Reading a nanobody interface on a RelE/ParE toxin

A tryptophan sits on a strand of our target, with a leucine, a histidine and a phenylalanine for company. The target is a type II toxin-antitoxin system toxin of the RelE/ParE family, from Actinomycetes, and our binder is a nanobody. Nothing here comes from experiment: structures and binding effects alike are computed predictions.

Target: MTPKKGLVARPLKSSEFAIEHVTSQAVTGWRDIVATQKSSAADAWNRLTKAPNQSDPKCHQLKGQLATIVRDGVEHDQWQYELSGGARIWFYIEGGTVKIVHVFTRHPNQTK

Starting nanobody: EVQLVESGGGLVQAGGSLRLSCVASGITVGARVLAWYRQPPGNERDWVATIFEDIILYADSVKGRFTVSRDNAKNTLYLQMNSLEPEDTATYYCWDFQYDIWGQGTLVTVSS

Numbering runs sequentially along each chain, without an antibody scheme. Substitutions are always in the binder, and each mutant is built from and compared with the reference, the best design so far.

At the outset, the binder's CDR2 loop meets target Leu66, Trp90, His102 and Phe104. CDR3 lies along the target strand bearing Ile69, Val70 and Arg71, while framework Asp46 and Trp47 reach a helix at target Ser24.

Q: Does F52S/Y58F strengthen binding to the target?

A: No, predicted binding gets much weaker. Binder Phe52 rests against target Leu66, Trp90 and Phe104, whereas Tyr58 has no lasting contact. The mutant cannot be placed reliably. Trading a large hydrophobic ring for a small polar serine is the likelier cause, though the two changes are not separated.

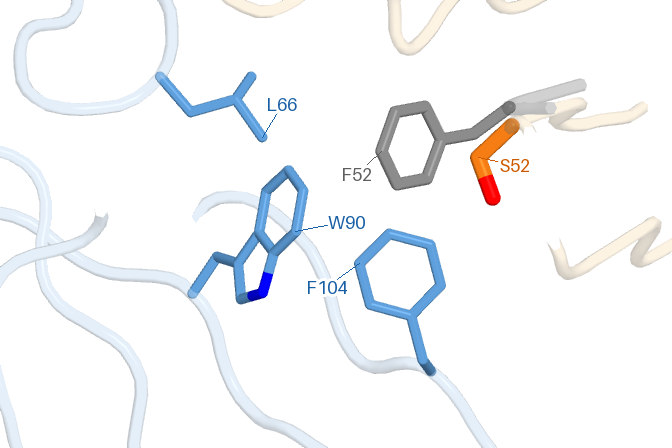
F52S beside target Leu66, Trp90 and Phe104, with the old side chain gray, the new one orange and target residues blue. These views use one predicted model apiece and draw its polar contacts as dashes; the discussion ignores those that don't recur across predictions.

Q: Could you check whether F52I gives the target a stronger partner?

A: No, a far weaker one is predicted, again without a dependable binding position. This time position 52 changes alone. Isoleucine is hydrophobic too, so greasiness is evidently insufficient; the reach and flat face of the ring probably matter.

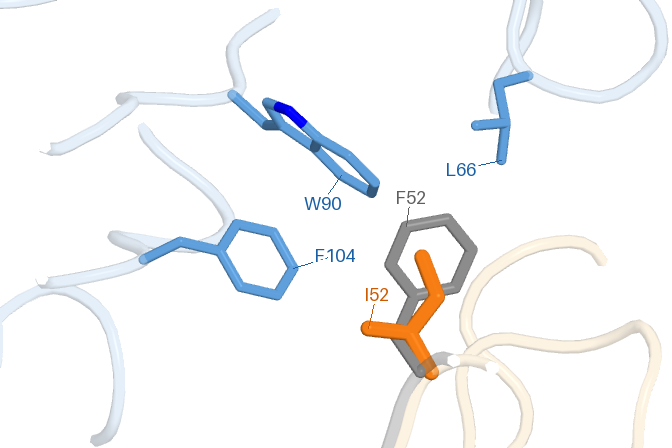
F52I in superposition, with target Leu66, Trp90 and Phe104.

Q: Good or bad for binding: F52G/L57M?

A: Very bad, in the prediction. Glycine removes the side chain at 52, and methionine replaces a leucine that leans on target Phe104. No convincing complex emerges. Losing the ring could account for that by itself, so we learn little about methionine.

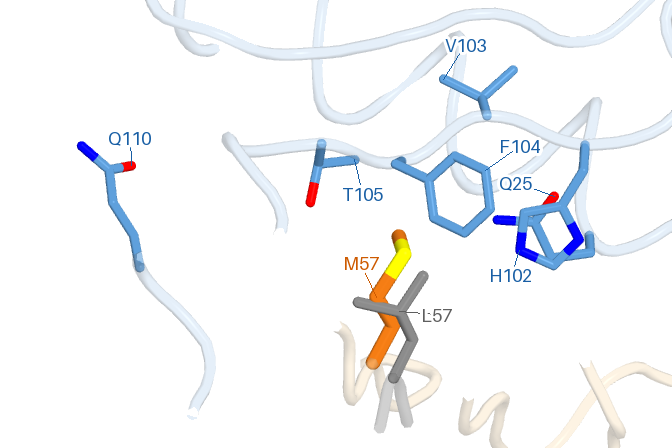
L57M near target His102, Phe104 and Thr105.

Q: Does I56T/Q98K favour or disfavour binding?

A: It favours predicted binding, and this mutant becomes the reference. Binder Gln98 hydrogen-bonds to the backbone of target Gln65 and pairs backbone to backbone with Val70. Lys98 keeps both and adds hydrogen bonds to target Thr68 and, through its own backbone, Arg71. Binder Phe97 also bonds to Arg71, and Tyr99 settles on target Val70, although binder Asp100 loses its salt bridge to Arg71.

Position 56 only grazes the target before and after. Lysine, a long hydrogen-bond donor suited to backbone oxygens, is thus the plausible contributor, but it is not tested alone.

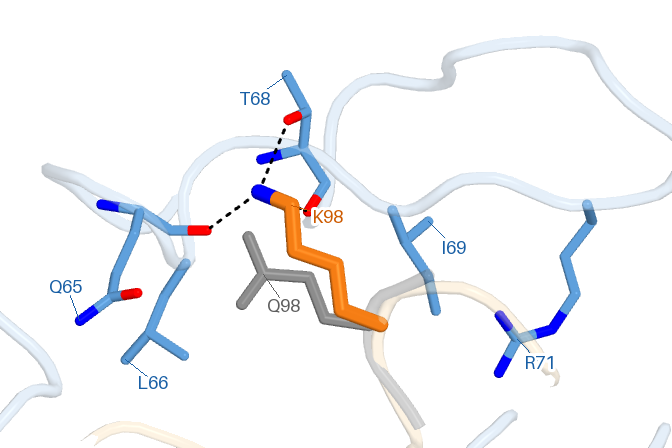
Q98K with target Gln65, Thr68 and Arg71.

Q: Would E53T/T56S/W95S/K98V help or hurt the interaction?

A: It is predicted to hurt badly. Binder Val98 keeps the backbone pairing with target Val70 and touches Ile69, but has no polar tip for Gln65 or Thr68. Thr53 gives up the glutamate's hydrogen bonds to target Asn109 and Gln110, and the serines lose faint contacts. The blame may well be shared.

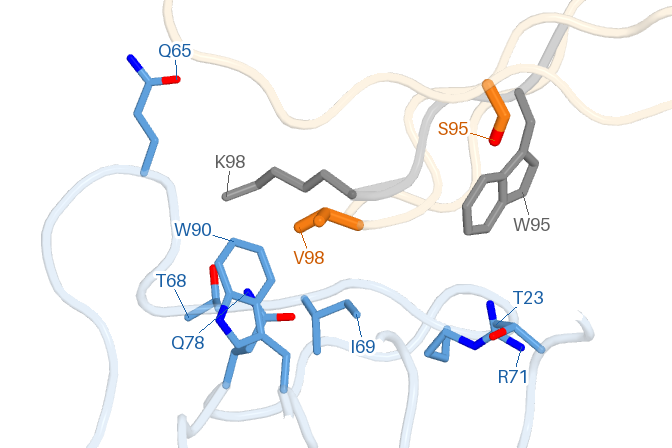
K98V and W95S with target Thr23, Thr68, Ile69 and Arg71.

Q: Does E53D/F97Y/K98L/D100L strengthen binding?

A: No, computed binding falls sharply, and the mutant finds no trustworthy placement. It shortens the binder's acid at 53, adds a hydroxyl to the ring lying on target Ile69 and Val101, removes the lysine's amine and puts leucine beside target Arg71. Any of these could contribute.

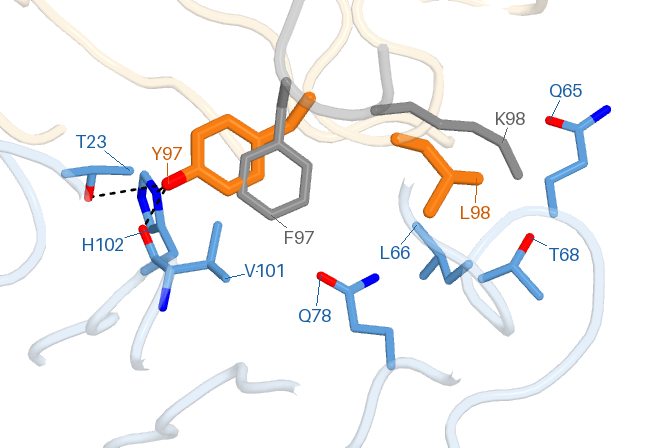
F97Y and K98L with target Gln65, Thr68, Gln78 and Val101.

Q: Does D100V give the target a stronger partner?

A: No, a much weaker one is expected, with no reliable docked position. In the reference, binder Asp100 lies against target Arg71 without a salt bridge, yet this lone change is costly. Perhaps the nearby negative charge still counts, or aspartate helps shape CDR3.

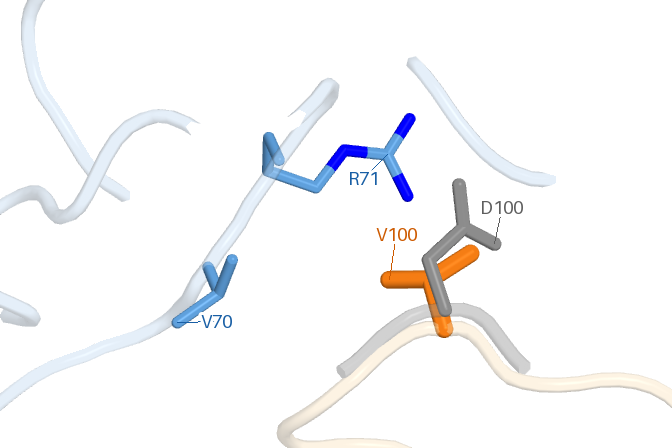
D100V beside target Val70 and Arg71.

Q: Is T50S/I55L/K98G/Y99I good or bad for binding?

A: Bad, by the prediction. Binder Ser50 loses the threonine's hydrogen bond to target His102, and Leu55 moves from target Pro108 to Phe104. Gly98 retains only the backbone pairing with target Val70, which Ile99 merely brushes where tyrosine lay against it. A new bond from binder Arg32 to target Gln65 apparently cannot offset this thinner interface.

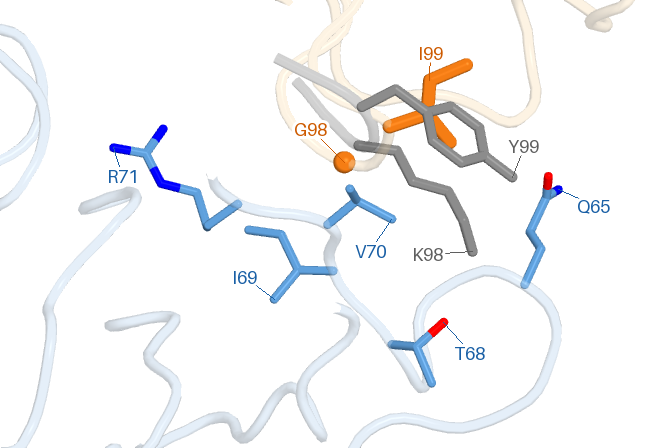
K98G and Y99I with target Thr68, Val70 and Arg71.

Q: Which way does F52L/T56I/F97Y/Y99N move binding?

A: It disfavours predicted binding. Binder Leu52 still reaches target Trp90 but lets go of Leu66 and Phe104, consistent with a need for the ring. Tyr97 gains a hydrogen bond to target Gln78 while losing His102 and Arg71. Asn99 scarcely meets target Val70, and Ile56 has no lasting contact. The Asp100 salt bridge to target Arg71 returns, so that bridge does not ensure a gain.

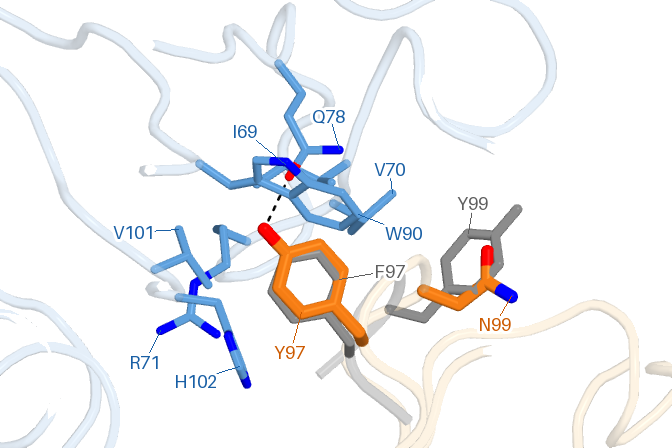
F97Y and Y99N with target Val70, Gln78 and His102.

Q: Would T50Y help or hurt?

A: It helps in the model, and we carry it forward as the reference. Binder Thr50 touches and hydrogen-bonds to target His102. Tyr50 does the same and also spreads onto target Trp90 and Phe104, so an aromatic ring with a hydroxyl seems well matched to this cluster. The binder shifts too: its Val33 leaves target Trp90 for Gln65 and Leu66, and its Trp47 loses a backbone bond to target Ser24.

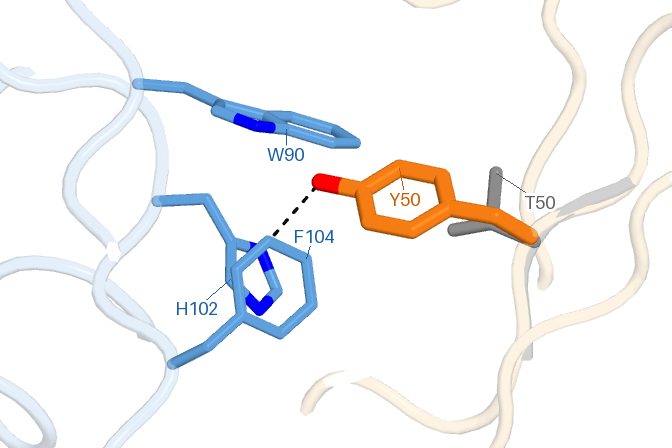
T50Y in superposition, with target Trp90, His102 and Phe104.

Q: Does R32H strengthen binding?

A: No, modelled binding becomes much weaker. Arginine and histidine both just skim target Gln65, so the local contacts do not explain the loss. The binder does shift, returning its Val33 to target Trp90 and restoring the bond from its Trp47 to target Ser24. An indirect effect through CDR1 is possible.

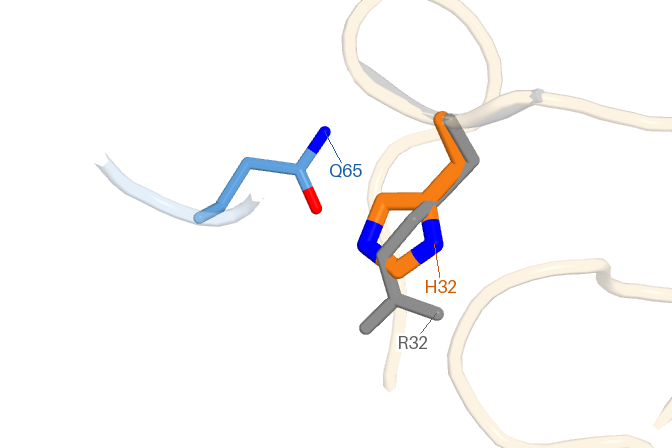
R32H in superposition, beside target Gln65.

Q: Can you tell whether R32Q/Y50R/F97I/D100K makes a stronger partner?

A: It makes a far weaker one in the prediction, with no credible placement. Binder positions 50 and 97 lose their rings, and Arg32 is replaced. Lys100 also puts positive charge where aspartate, in this reference, forms a salt bridge with target Arg71. Repulsion is a reasonable suspicion, but only one of several.

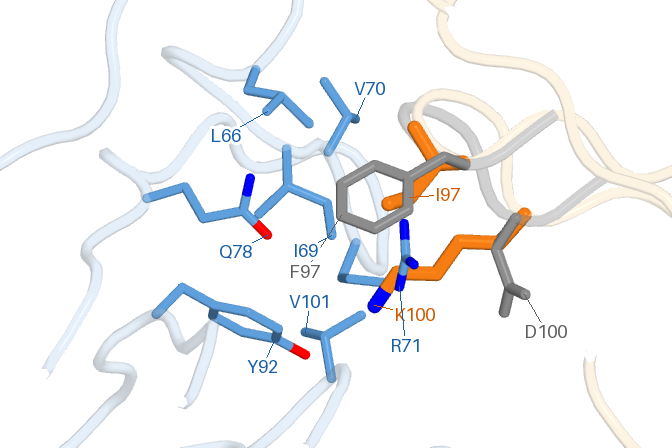
F97I and D100K in superposition, with target Ile69, Arg71 and Val101.

Q: Good or bad for binding: A31T?

A: Neither; predicted binding stays about the same, and the reference stands. Alanine and threonine each make only glancing contact with target Gln65, so the added hydroxyl seems to find little to do.

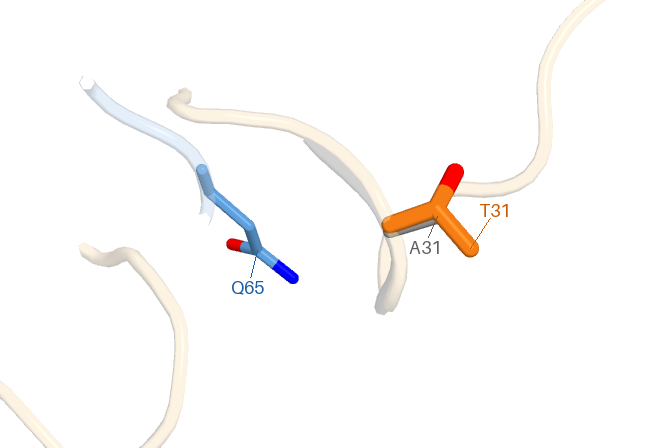
A31T beside target Gln65.

Q: Does A31T/R32H/L57D/F97L favour or disfavour binding?

A: It favours computed binding, and all four substitutions enter the reference. Binder Leu97 holds target Ile69 and Val101 and the backbone bond to Arg71, gains His102, and releases Leu66, Gln78 and Trp90. Asp57 gives up the leucine's packing around target Phe104 and Pro108 and just grazes Thr105. Thr31 bonds through its backbone to target Gln65, which His32 still only skims. As the binder shifts, its Val33 regains target Trp90, and its Asp46 and Trp47 bond to target Ser24.

Recall that A31T alone is neutral and R32H alone very harmful, despite a similar shift. The gain presumably involves L57D, F97L or the combination, and the contacts cannot say which.

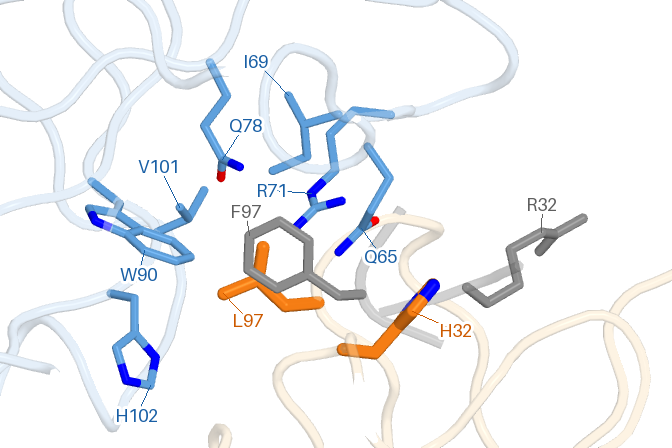
F97L and R32H with target Gln65, Ile69, Val101 and His102.

Q: Would V33N/D100G help or hurt the interaction?

A: We expect it to hurt greatly, and no dependable complex forms. Polar asparagine replaces the binder valine resting on target Trp90, while glycine removes the aspartate beside target Arg71. Both changes are plausible liabilities, and we cannot separate them.

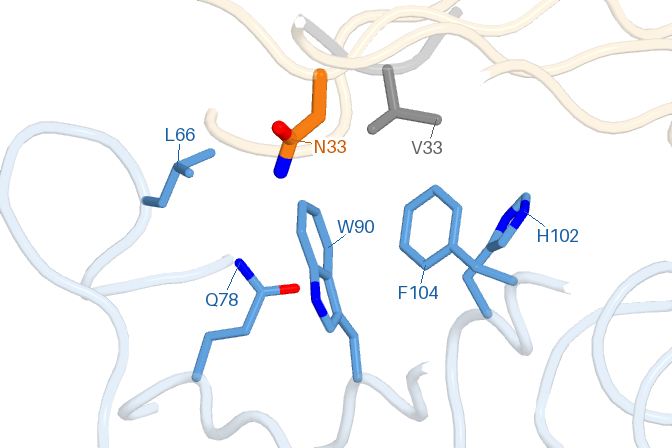
V33N near target Leu66, Trp90 and Phe104.

Q: Does G30E/Y50T/I55M/D57L strengthen binding?

A: No, predicted binding stays about the same, so we keep the reference. Binder Thr50 hydrogen-bonds to target His102 but lacks the tyrosine's reach to Gln25 and Phe104. Met55 and Leu57 now both cover Phe104, which may compensate, while Glu30 finds no steady partner. Evidently neither Tyr50 nor Asp57 is indispensable.

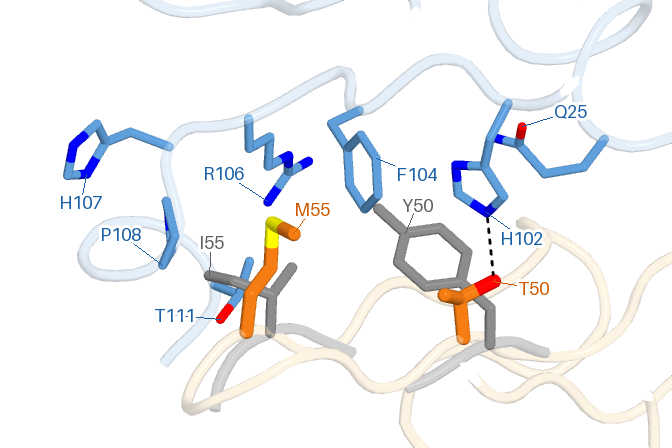
Y50T and I55M with target His102, Phe104 and Pro108.

Q: Does the target get a stronger partner from T31H/Y50D/E53Y/D100Y?

A: No, a weaker one is predicted. Binder Asp50 hydrogen-bonds to target His102 but abandons Gln25 and Phe104, and His31 loses the backbone bond to target Gln65. Position 53 has no steady contact either way. Tyr100 stays against target Arg71 and bonds to the backbone of Val22, yet binder Lys98 loses its bond to Arg71. Reduced aromatic packing and the lost acid at 100 may both contribute.

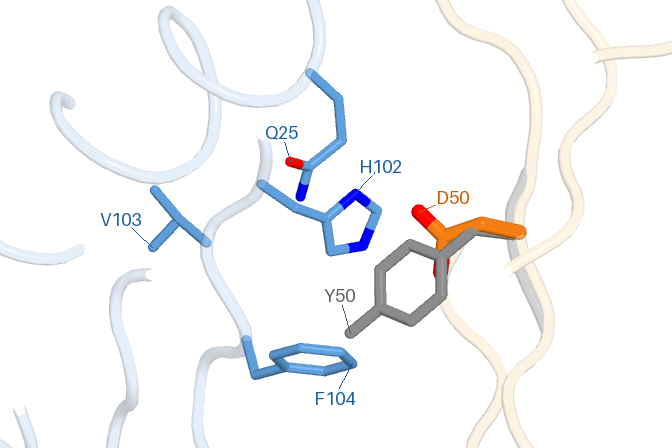
Y50D with target Gln25, His102 and Phe104.

The best design overall is therefore the reference carrying A31T/R32H/T50Y/I56T/L57D/F97L/Q98K. Its interface is modelled with confidence, and it is predicted to bind far better than the start.

Final nanobody: EVQLVESGGGLVQAGGSLRLSCVASGITVGTHVLAWYRQPPGNERDWVAYIFEDITDYADSVKGRFTVSRDNAKNTLYLQMNSLEPEDTATYYCWDLKYDIWGQGTLVTVSS

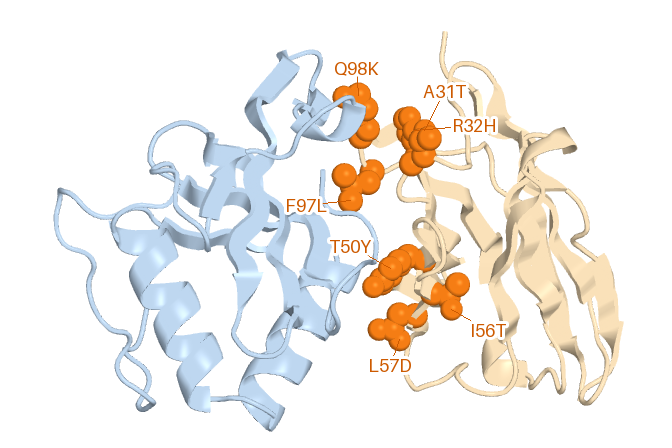
The final complex, with the target pale blue, the binder pale orange and side chains that differ from the start as orange spheres.

What does this target want? The predictions favour hydrophobic cover over its Leu66, Trp90, His102 and Phe104: phenylalanine at binder position 52, valine at 33 and tyrosine at 50, though threonine serves there when accompanied by other changes. Binder Asp46 and Trp47 hold the target helix at Ser24 in the best design, but are never varied.

Along the target strand from Thr68 to Arg71, the predictions favour backbone pairing supported by suitable side chains: leucine or phenylalanine at binder position 97, lysine at 98 to donate hydrogen bonds, tyrosine at 99 over target Val70, and aspartate at 100 beside target Arg71.

They argue against replacing Phe52 or Asp100, since every mutant that does so fares worse. With less certainty, because other substitutions come along, they discourage a nonpolar residue at 98, a smaller one at 99 and a charged one at 50. Finally, they favour judging substitutions in context: His32 is damaging alone, yet belongs to the best design.